Engineer: The surface this binder covers centers on an exposed, largely hydrophobic strand at the target's C-terminus, with charged residues nearby. The target is a Peptidase S24/S26A/S26B/S26C domain-containing protein from Bacteroidales.

Its sequence is: MEGSVKERLKYFLSENKIKGSDFCAKIGVSSGFISGMRESIQPDKLKSIAIHYPLLDIGWLMTGMGQMQKNAYPEPEAIHTLAEEGLRYHPRKSRGCIPLVDDIKATCGIPDGFSVAIKKDDCTPIVIPGLTGEFAIRAKGRSMINRKNPEKSINENNIIVCNRWNSRSHIRWGEVYALATNDGVVVKQLMPSEQEGYVRCVSFNEEEGYKAYDLPVLEISDWAIVVGVVNISLFT

The starting minibinder, 83 residues long, is: SEEIELAIEDLKELMNTLNGDIIGGNELIDEDVDVYYDEDGNERQTFYFTVELDNGEIINFQVDIFPWQDGIRVDIKVFREKN

Modelled complex:
Amino acid sequence: MEGSVKERLKYFLSENKIKGSDFCAKIGVSSGFISGMRESIQPDKLKSIAIHYPLLDIGWLMTGMGQMQKNAYPEPEAIHTLAEEGLRYHPRKSRGCIPLVDDIKATCGIPDGFSVAIKKDDCTPIVIPGLTGEFAIRAKGRSMINRKNPEKSINENNIIVCNRWNSRSHIRWGEVYALATNDGVVVKQLMPSEQEGYVRCVSFNEEEGYKAYDLPVLEISDWAIVVGVVNISLFT
Amino acid sequence: SEEIELAIEDLKELMNTLNGDIIGGNELIDEDVDVYYDEDGNERQTFYFTVELDNGEIINFQVDIFPWQDGIRVDIKVFREKN
């Protein structure tokens, strides 16, 4: 029974005849890393695992769902990954790159948090056809999915390109913003609130019960306007 | 016109990162980019290309660029034939 992350990792190593010590050395962790594991793996270590063991399905490792190893033929997720790898910046060309912020949650609750995240060395530079901006993040959750108008939808894991919004007294109502709050980054359409000191956050996904709500301006530590959306779809 | 040229440069950079060869699409056959206008008069652009990866796999791409709010949306449609 593969009921934990530790147990699944041990199973992967055993099936592929990889010594735990060799694994730890290759990904740059202490020899006690595996024995000390609980229910999660730190993001930087998870990234190192994905880099050095590309055939290990990280989704399966963390959740137990799906297959342990990626198929020889690209699956839908693998094709999506190949398209995203094509967005990565290469050193031979530096024109128009956009920092993709990997851990946006680490900046929540910090004044000017998006600028802090952009300066981190671990941002992945990307180039997107026809689109420039100050930084990019991945959309999380389903609240901005729009099934009635797919071209307006922000789907899970879409890349959204953002510009810092410094003119907080001049909100463009009806536009979509990324807001850093104490509880995380939210991506919402902003509308005027009837309550002074609030903004109304509107979700596109009414069909799944994502209701509009009013958010206190004082809980927002940083603001950015969304200037682009990148969606990747697999067909056949 | 300058926006189209920039998009073409970005597509070339994309192709360089896929570790494959372009064997079809707008670039290979020197066809114009498909440009058309939506109901609101906004310009939409569509690019096609076909890539043969180093492992021999053939992948077809359609890239659509069109207005989204105050910015743009880039839809990358990936077409794969199963072996």
């Amino acid at each position: 029974m593969e009921g934990s992350v530790k147990e699944r990792l041990k199973y992967f190593l055993s099936e592929n005849k990889i010594k735990g010590s060799d694994f730890c050395a290759k990904i740059g962790v202490s020899s006690g890393f595996i024995s000390g594991m609980r229910e999660s793996i730190q993001p930087d270590k998870l990234k190192s695992i994905a880099i050095h063991y590309p055939l290990l399905d990280i989704g399966w490792l963390m959740t137990g769902m799906g297959q342990m190893q990626k198929n020889a033929y690209p699956e839908p997720e693998a094709i999506h990954t190949l398209a995203e790898e094509g967005l990565r910046y290469h050193p031979r060309k530096s024109r128009g790159c956009i920092p993709l912020v990997d851990d946006i949650k680490a900046t929540c609750g910090i004044p000017d948090g998006f600028s802090v995240a952009i300066k981190k060395d671990d941002c992945t530079p990307i180039v997107i056809p026809g689109l420039t901006g100050e930084f990019a993040i991945r959309a999380k959750g389903r609240s901005m999915i729009n099934r009635k108008n797919p071209e307006k939808s922000i789907n899970e894991n879409n890349i959204i390109v953002c510009n810092r919004w410094n003119s907080r007294s001049h909100i463009r109502w009806g536009e979509v913003y990324a807001l850093a709050t104490n509880d995380g980054v939210v991506v919402k359409q902003l509308m005027p609130s009837e309550q002074e000191g609030y903004v109304r956050c509107v979700s596109f996904n009414e069909e799944e019960g994502y209701k509009a709500y009013d958010l206190p301006v004082l809980e927002i530590s940083d603001w950015a306007i969304v200037v682009g959306v990148v969606n990747i779809s697999l067909f056949t | 016109s300058e926006e189209i040229e920039l998009a073409i440069e970005d597509l070339k950079e994309l192709m360089n990162t896929l570790n494959g060869d372009i064997i079809g699409g707008n670039e290979l056959i020197d066809e114009d980019v498909d440009v058309y206008y939506d109901e609101d008069g906004n310009e939409r652009q569509t690019f096609y290309f076909t890539v043969e990866l180093d492992n021999g796999e053939i992948i077809n791409f359609q890239v659509d660029i069109f207005p989204w709010q105050d910015g743009i949306r880039v839809d990358i449609k990936v077409f794969r034939e199963k072996n």

Analyst: All structures and binding outcomes here are computed predictions, not measurements. The binder's fourth strand pairs with the target through backbone hydrogen bonds, from target Val227 to Phe235. Binder Trp68 lies against a mostly nonpolar patch, and the first helix adds further contacts.

Engineer: The first trial is Q69G, in the loop before the fourth strand. Does it reduce binding?

Analyst: No, it increases predicted binding. Binder Gln69 hydrogen-bonds to the backbone of target Gly174 and rests against Val176, whereas glycine only grazes target Glu175. The pose shifts, and binder Leu14 reaches target Ile126. Glycine allows unusual backbone angles, which may help the loop settle. This variant becomes the running best.

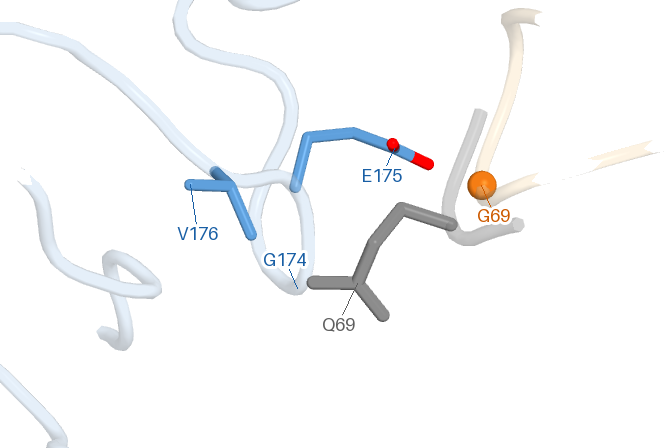
Q69G near target Gly174, Glu175 and Val176, with the old side chain gray, the new one orange and target residues blue. The close-ups each come from a single predicted structure, whose polar contacts are dashed; some don't hold up in repeat predictions, and the text doesn't count them.

Engineer: Claim: F47H, in the second strand, binds about as well as the running best. True or false?

Analyst: True, they are predicted to bind about equally. Both rings lie against target Tyr89, so the more polar histidine seems an adequate stand-in. Phe47 stays.

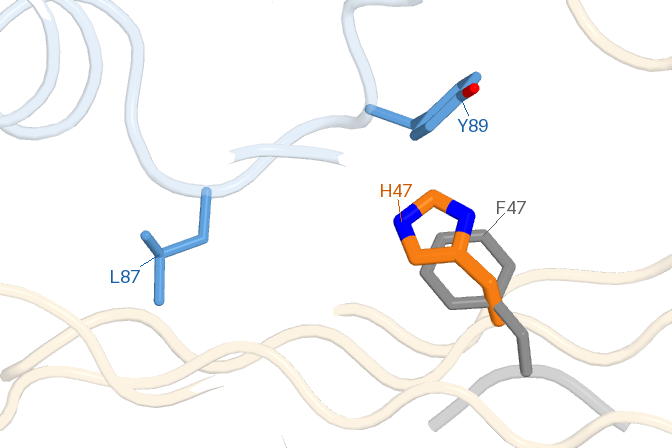
F47H beside target Leu87 and Tyr89.

Engineer: Does D70Q, next to the new loop glycine, hurt binding?

Analyst: No, modelled binding is essentially unchanged. Binder Asp70 forms a salt bridge with target Arg172 but sits near the like charge of Glu175. In a shifted pose, glutamine hydrogen-bonds to both and touches target Ile225. Losing an attraction and a repulsion together may even out. Asp70 remains.

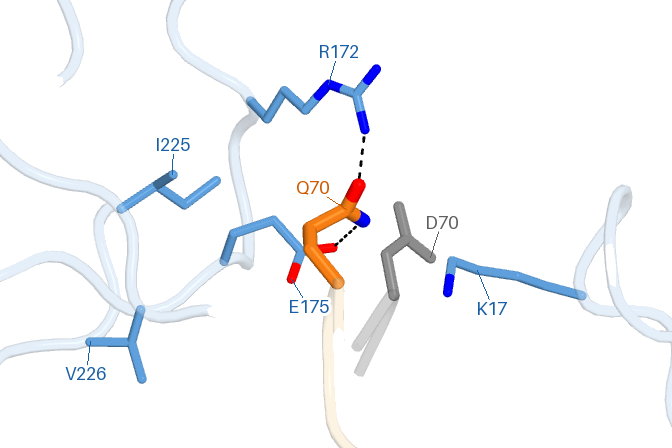
D70Q with target Arg172, Glu175 and Ile225, the old binder laid onto the new pose.

Engineer: Would Q45E, in the second strand, bind better or worse than the running best?

Analyst: Neither, the prediction is about the same. Binder Gln45 hydrogen-bonds to the backbone of target Leu87. With glutamate the pose moves and the residue has no lasting contact, which suggests that bond is dispensable. The substitution is not kept.

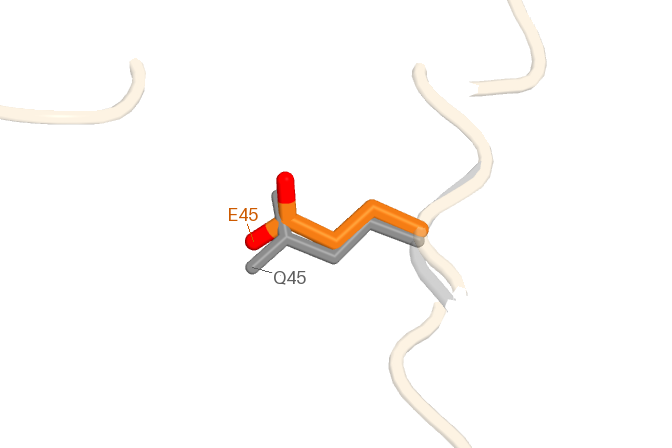
Q45E, the old binder laid onto the new pose, with no target residue close enough to draw.

Engineer: Claim: R73Y, in the fourth strand, makes a better binder. Agree or disagree?

Analyst: Disagree, it is predicted to bind worse. Both side chains touch target Glu151 and Val229, but tyrosine loses arginine's hydrogen bond to the backbone of target Ser153 while reaching Asn231. The pose shifts, and binder Leu14 trades target Ile126 for Pro129. A flexible, positive hydrogen-bond donor probably suits this spot beside a glutamate, and Arg73 stays.

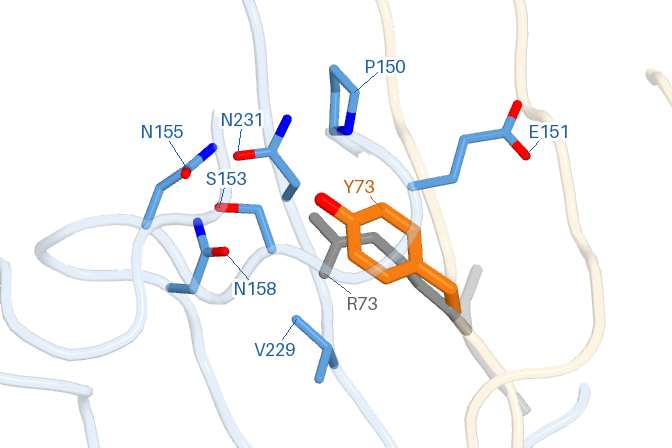
R73Y with target Glu151, Ser153, Val229 and Asn231, the old binder laid onto the new pose.

Engineer: Back in the loop, is D70R a gain or a loss?

Analyst: Seemingly neither, a wash in the predictions. Reversing the charge gives up the salt bridge to target Arg172 and puts two positive groups together, but a new bridge to target Glu75 may compensate. The running best keeps Asp70.

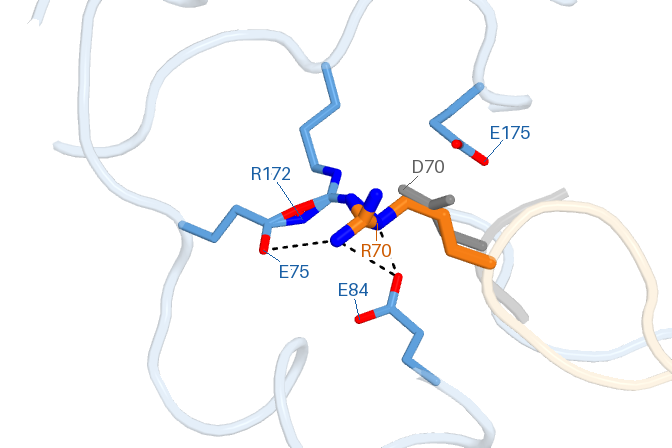
D70R among target Glu75, Arg172 and Glu175.

Engineer: Does F66K, in the third strand, reduce binding?

Analyst: No, computed binding holds. Lysine keeps phenylalanine's contact with target Glu151 and adds a salt bridge to it. Meanwhile binder Trp68 loses its hydrogen bond to the backbone of target Lys152, and binder Asp70 loses contacts with target Glu175. These changes may cancel, and Phe66 stays.

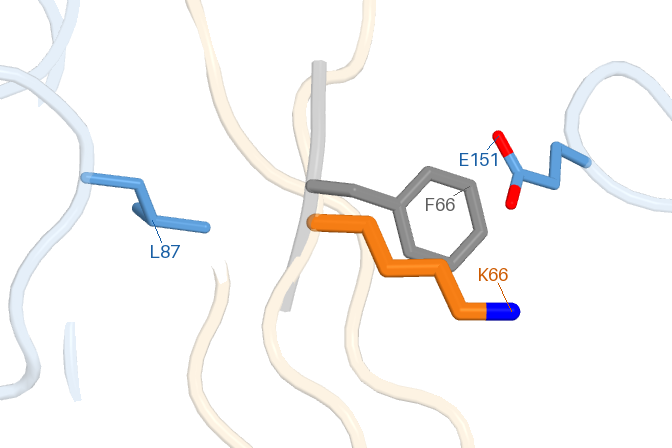
F66K near target Leu87 and Glu151.

Engineer: Claim: V78I, in the fourth strand, and the running best bind about equally. True or false?

Analyst: False, the variant is expected to bind worse. Either residue makes backbone hydrogen bonds with target Ser233 and Phe235 and touches Leu234, so the local contacts don't explain it. The pose does shift, parting binder Leu14 from target Ile126, perhaps to accommodate the extra carbon. Val78 is retained.

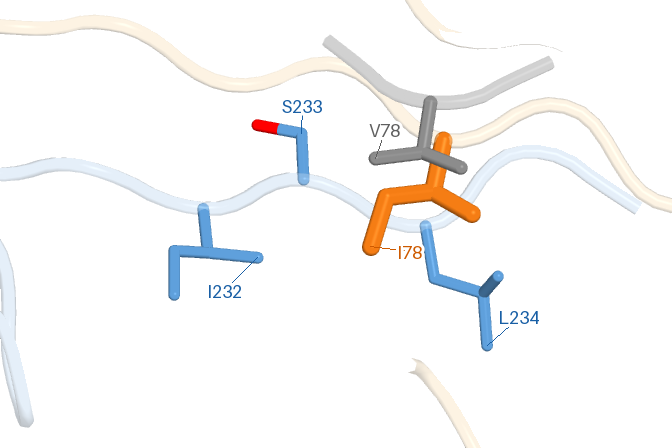
V78I alongside target Ile232, Ser233 and Leu234.

Engineer: Does M15L, in the first helix, hurt binding?

Analyst: No, predicted binding is essentially unchanged. Binder Met15 reaches target Ile232, while the shorter leucine, in an altered pose, finds no consistent partner. That contact appears to matter little from this position. Met15 stays.

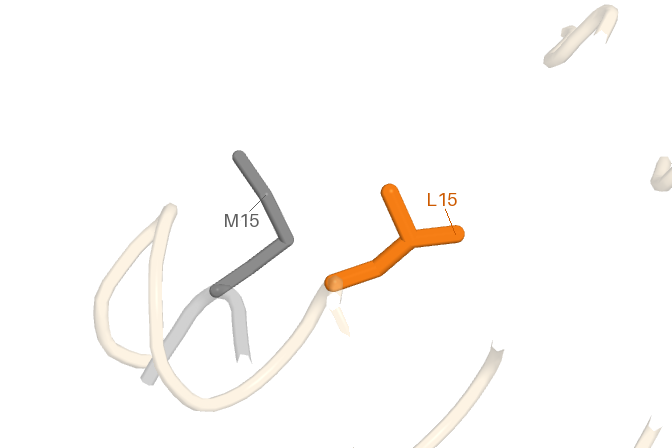
M15L, the old binder laid onto the new pose, with no target residue near enough to show.

Engineer: Would K82E, in the binder's tail, bind better or worse?

Analyst: Neither, it is modelled as about the same. Lysine has no stable target contact, and glutamate merely brushes target Thr236. The position is probably too peripheral for its charge to matter, and the substitution is dropped.

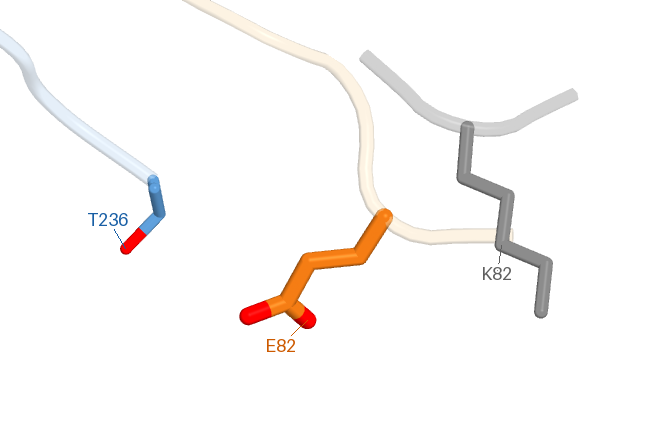
K82E near target Thr236, the old binder laid onto the new pose.

Engineer: Claim: L6R, early in the first helix, beats the running best. Agree or disagree?

Analyst: Disagree, its computed binding is worse. Binder Leu6 nestles against target Pro91 and Arg92. The pose changes with arginine, which ends up against target Arg95. Repulsion between the positive charges is a plausible cause, and Leu6 remains.

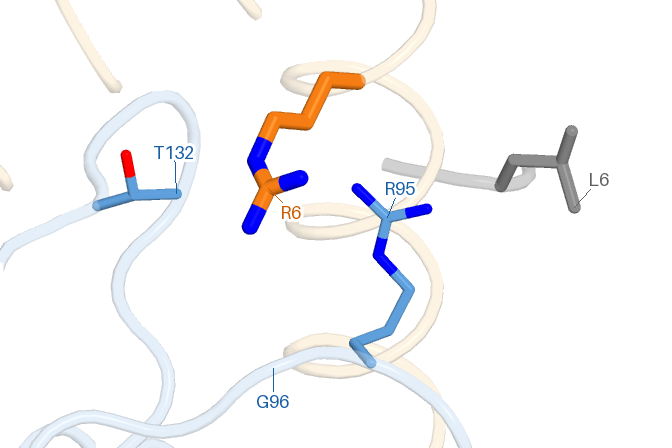
L6R with target Arg95, Gly96 and Thr132, the old binder laid onto the new pose.

Engineer: Is G20A, farther along that helix, a gain or a loss?

Analyst: A predicted gain. Neither residue holds a target contact, so the effect is presumably indirect: alanine favors a helix more than glycine does. As the pose adjusts, binder Leu14 meets target Ile232 and binder Arg73 hydrogen-bonds to the backbone of target Glu151, though some other packing is lost. Q69G+G20A becomes the running best.

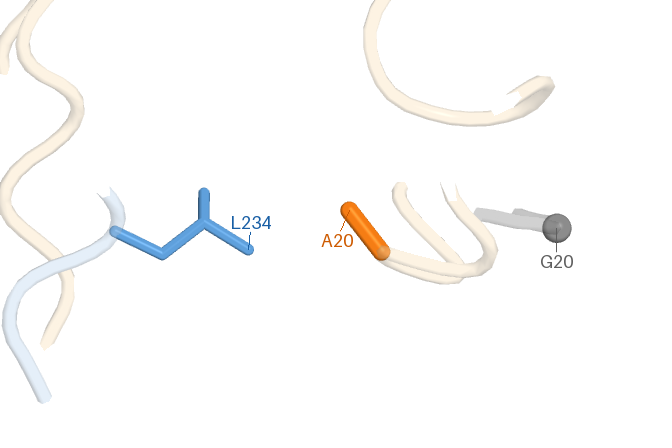
G20A near target Leu234, the old binder laid onto the new pose.

Engineer: Does F79I, in the fourth strand, reduce binding?

Analyst: Yes, it reduces predicted binding. Both residues touch target Phe235, but the pose shifts, the contacts just gained by binder Leu14 and Arg73 disappear, and binder Val74 leaves target Ile128. A flat ring may fit against the target's phenylalanine better than a branched chain does. Phe79 stays.

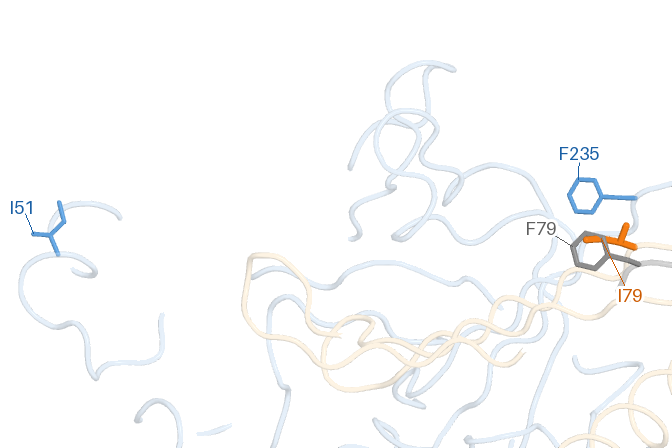
F79I with target Ile51 and Phe235.

Engineer: Claim: N19L, in the first helix, and the running best bind about equally. True or false?

Analyst: False, the variant is predicted to bind better. Binder Asn19 has no regular partner, whereas leucine settles against target Ile232, which binder Leu14 and Met15 now leave. In the new pose, binder Ala7 and Asp10 touch target Pro129, and binder Glu13 forms a salt bridge with target Arg95. Leucine likely helps by covering a nonpolar side chain and reseating the helix. The running best is now Q69G+G20A+N19L.

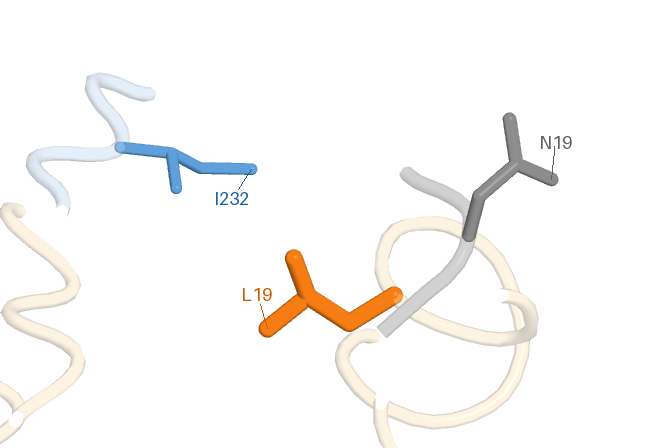
N19L beside target Ile232.

Engineer: Does L18W, one position earlier, hurt binding?

Analyst: Yes, it hurts predicted binding severely. Binder Leu18 fits against target Ile159 and Ile232. Tryptophan keeps both and adds target Ile126, but binder Ala7 leaves target Pro129, and binder Asp10 and Glu13 lose their salt bridges to target Arg95. The bulky ring may disturb how the rest of the helix sits. Leu18 is kept.

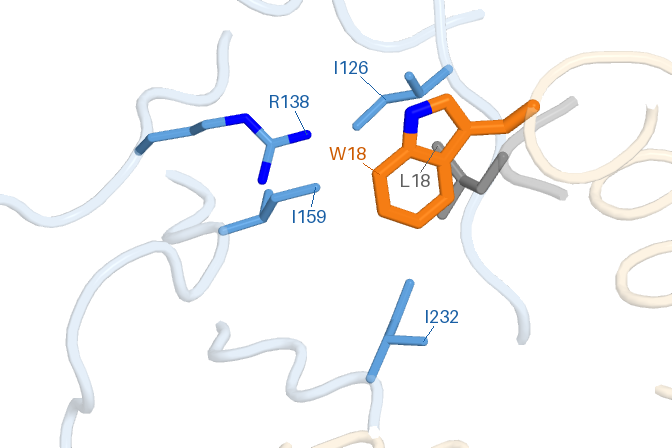
L18W with target Ile126, Ile159 and Ile232, the old binder laid onto the new pose.

Engineer: Would R80K, late in the fourth strand, bind better or worse than the running best?

Analyst: Neither, expected binding is about the same. Both residues pair with target Phe235 through the backbone, which probably makes the choice between these side chains unimportant. Arg80 stays.

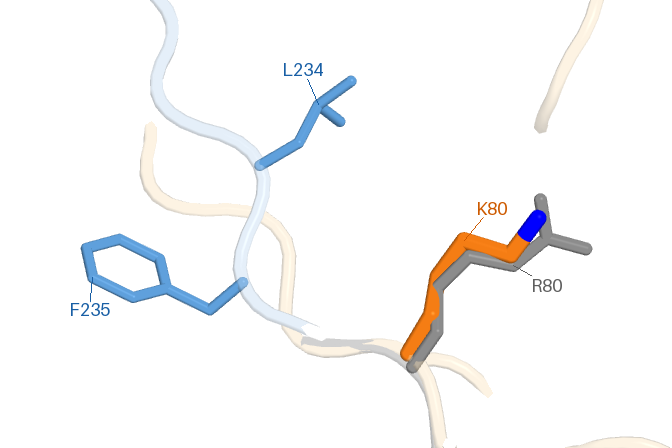
R80K next to target Leu234 and Phe235.

Engineer: Which variant ranks highest overall?

Analyst: Q69G+G20A+N19L, which is predicted to bind far better than the start, with a confidently modelled interface.

Its sequence is: SEEIELAIEDLKELMNTLLADIIGGNELIDEDVDVYYDEDGNERQTFYFTVELDNGEIINFQVDIFPWGDGIRVDIKVFREKN

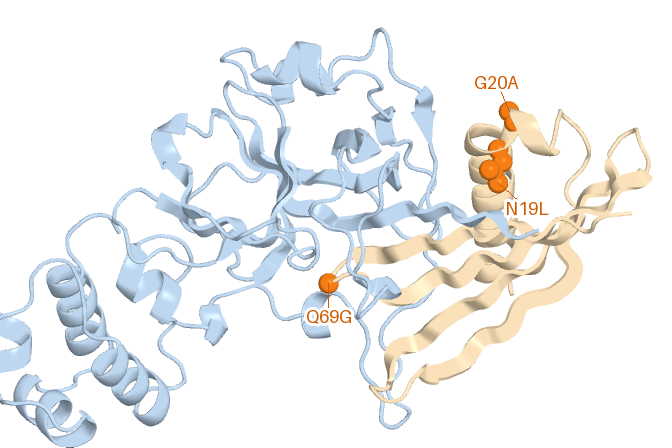
The whole final complex, target pale blue and binder pale orange, with the side chains changed by Q69G+G20A+N19L as orange spheres.

Engineer: What does this target want from a binder?

Analyst: The predictions favor a binder strand, Ile72 to Arg80, paired with the target's C-terminal strand. Along it they prefer arginine at 73, compact valine at 78 and an aromatic ring at 79. Just before it, they favor glycine at 69, while 70 accepts negative, neutral or positive side chains. Binder Trp68 covers target Ile154, Val176 and nearby valines, though no trial tests it.

On the binder's helix, they favor leucines at 18 and 19 against target Ile232, alanine at 20, and acidic residues at 10 and 13 facing target Arg95. They argue against a positive charge at binder position 6, tyrosine at 73, isoleucine at 78 or 79 and, above all, the bulk of tryptophan at 18.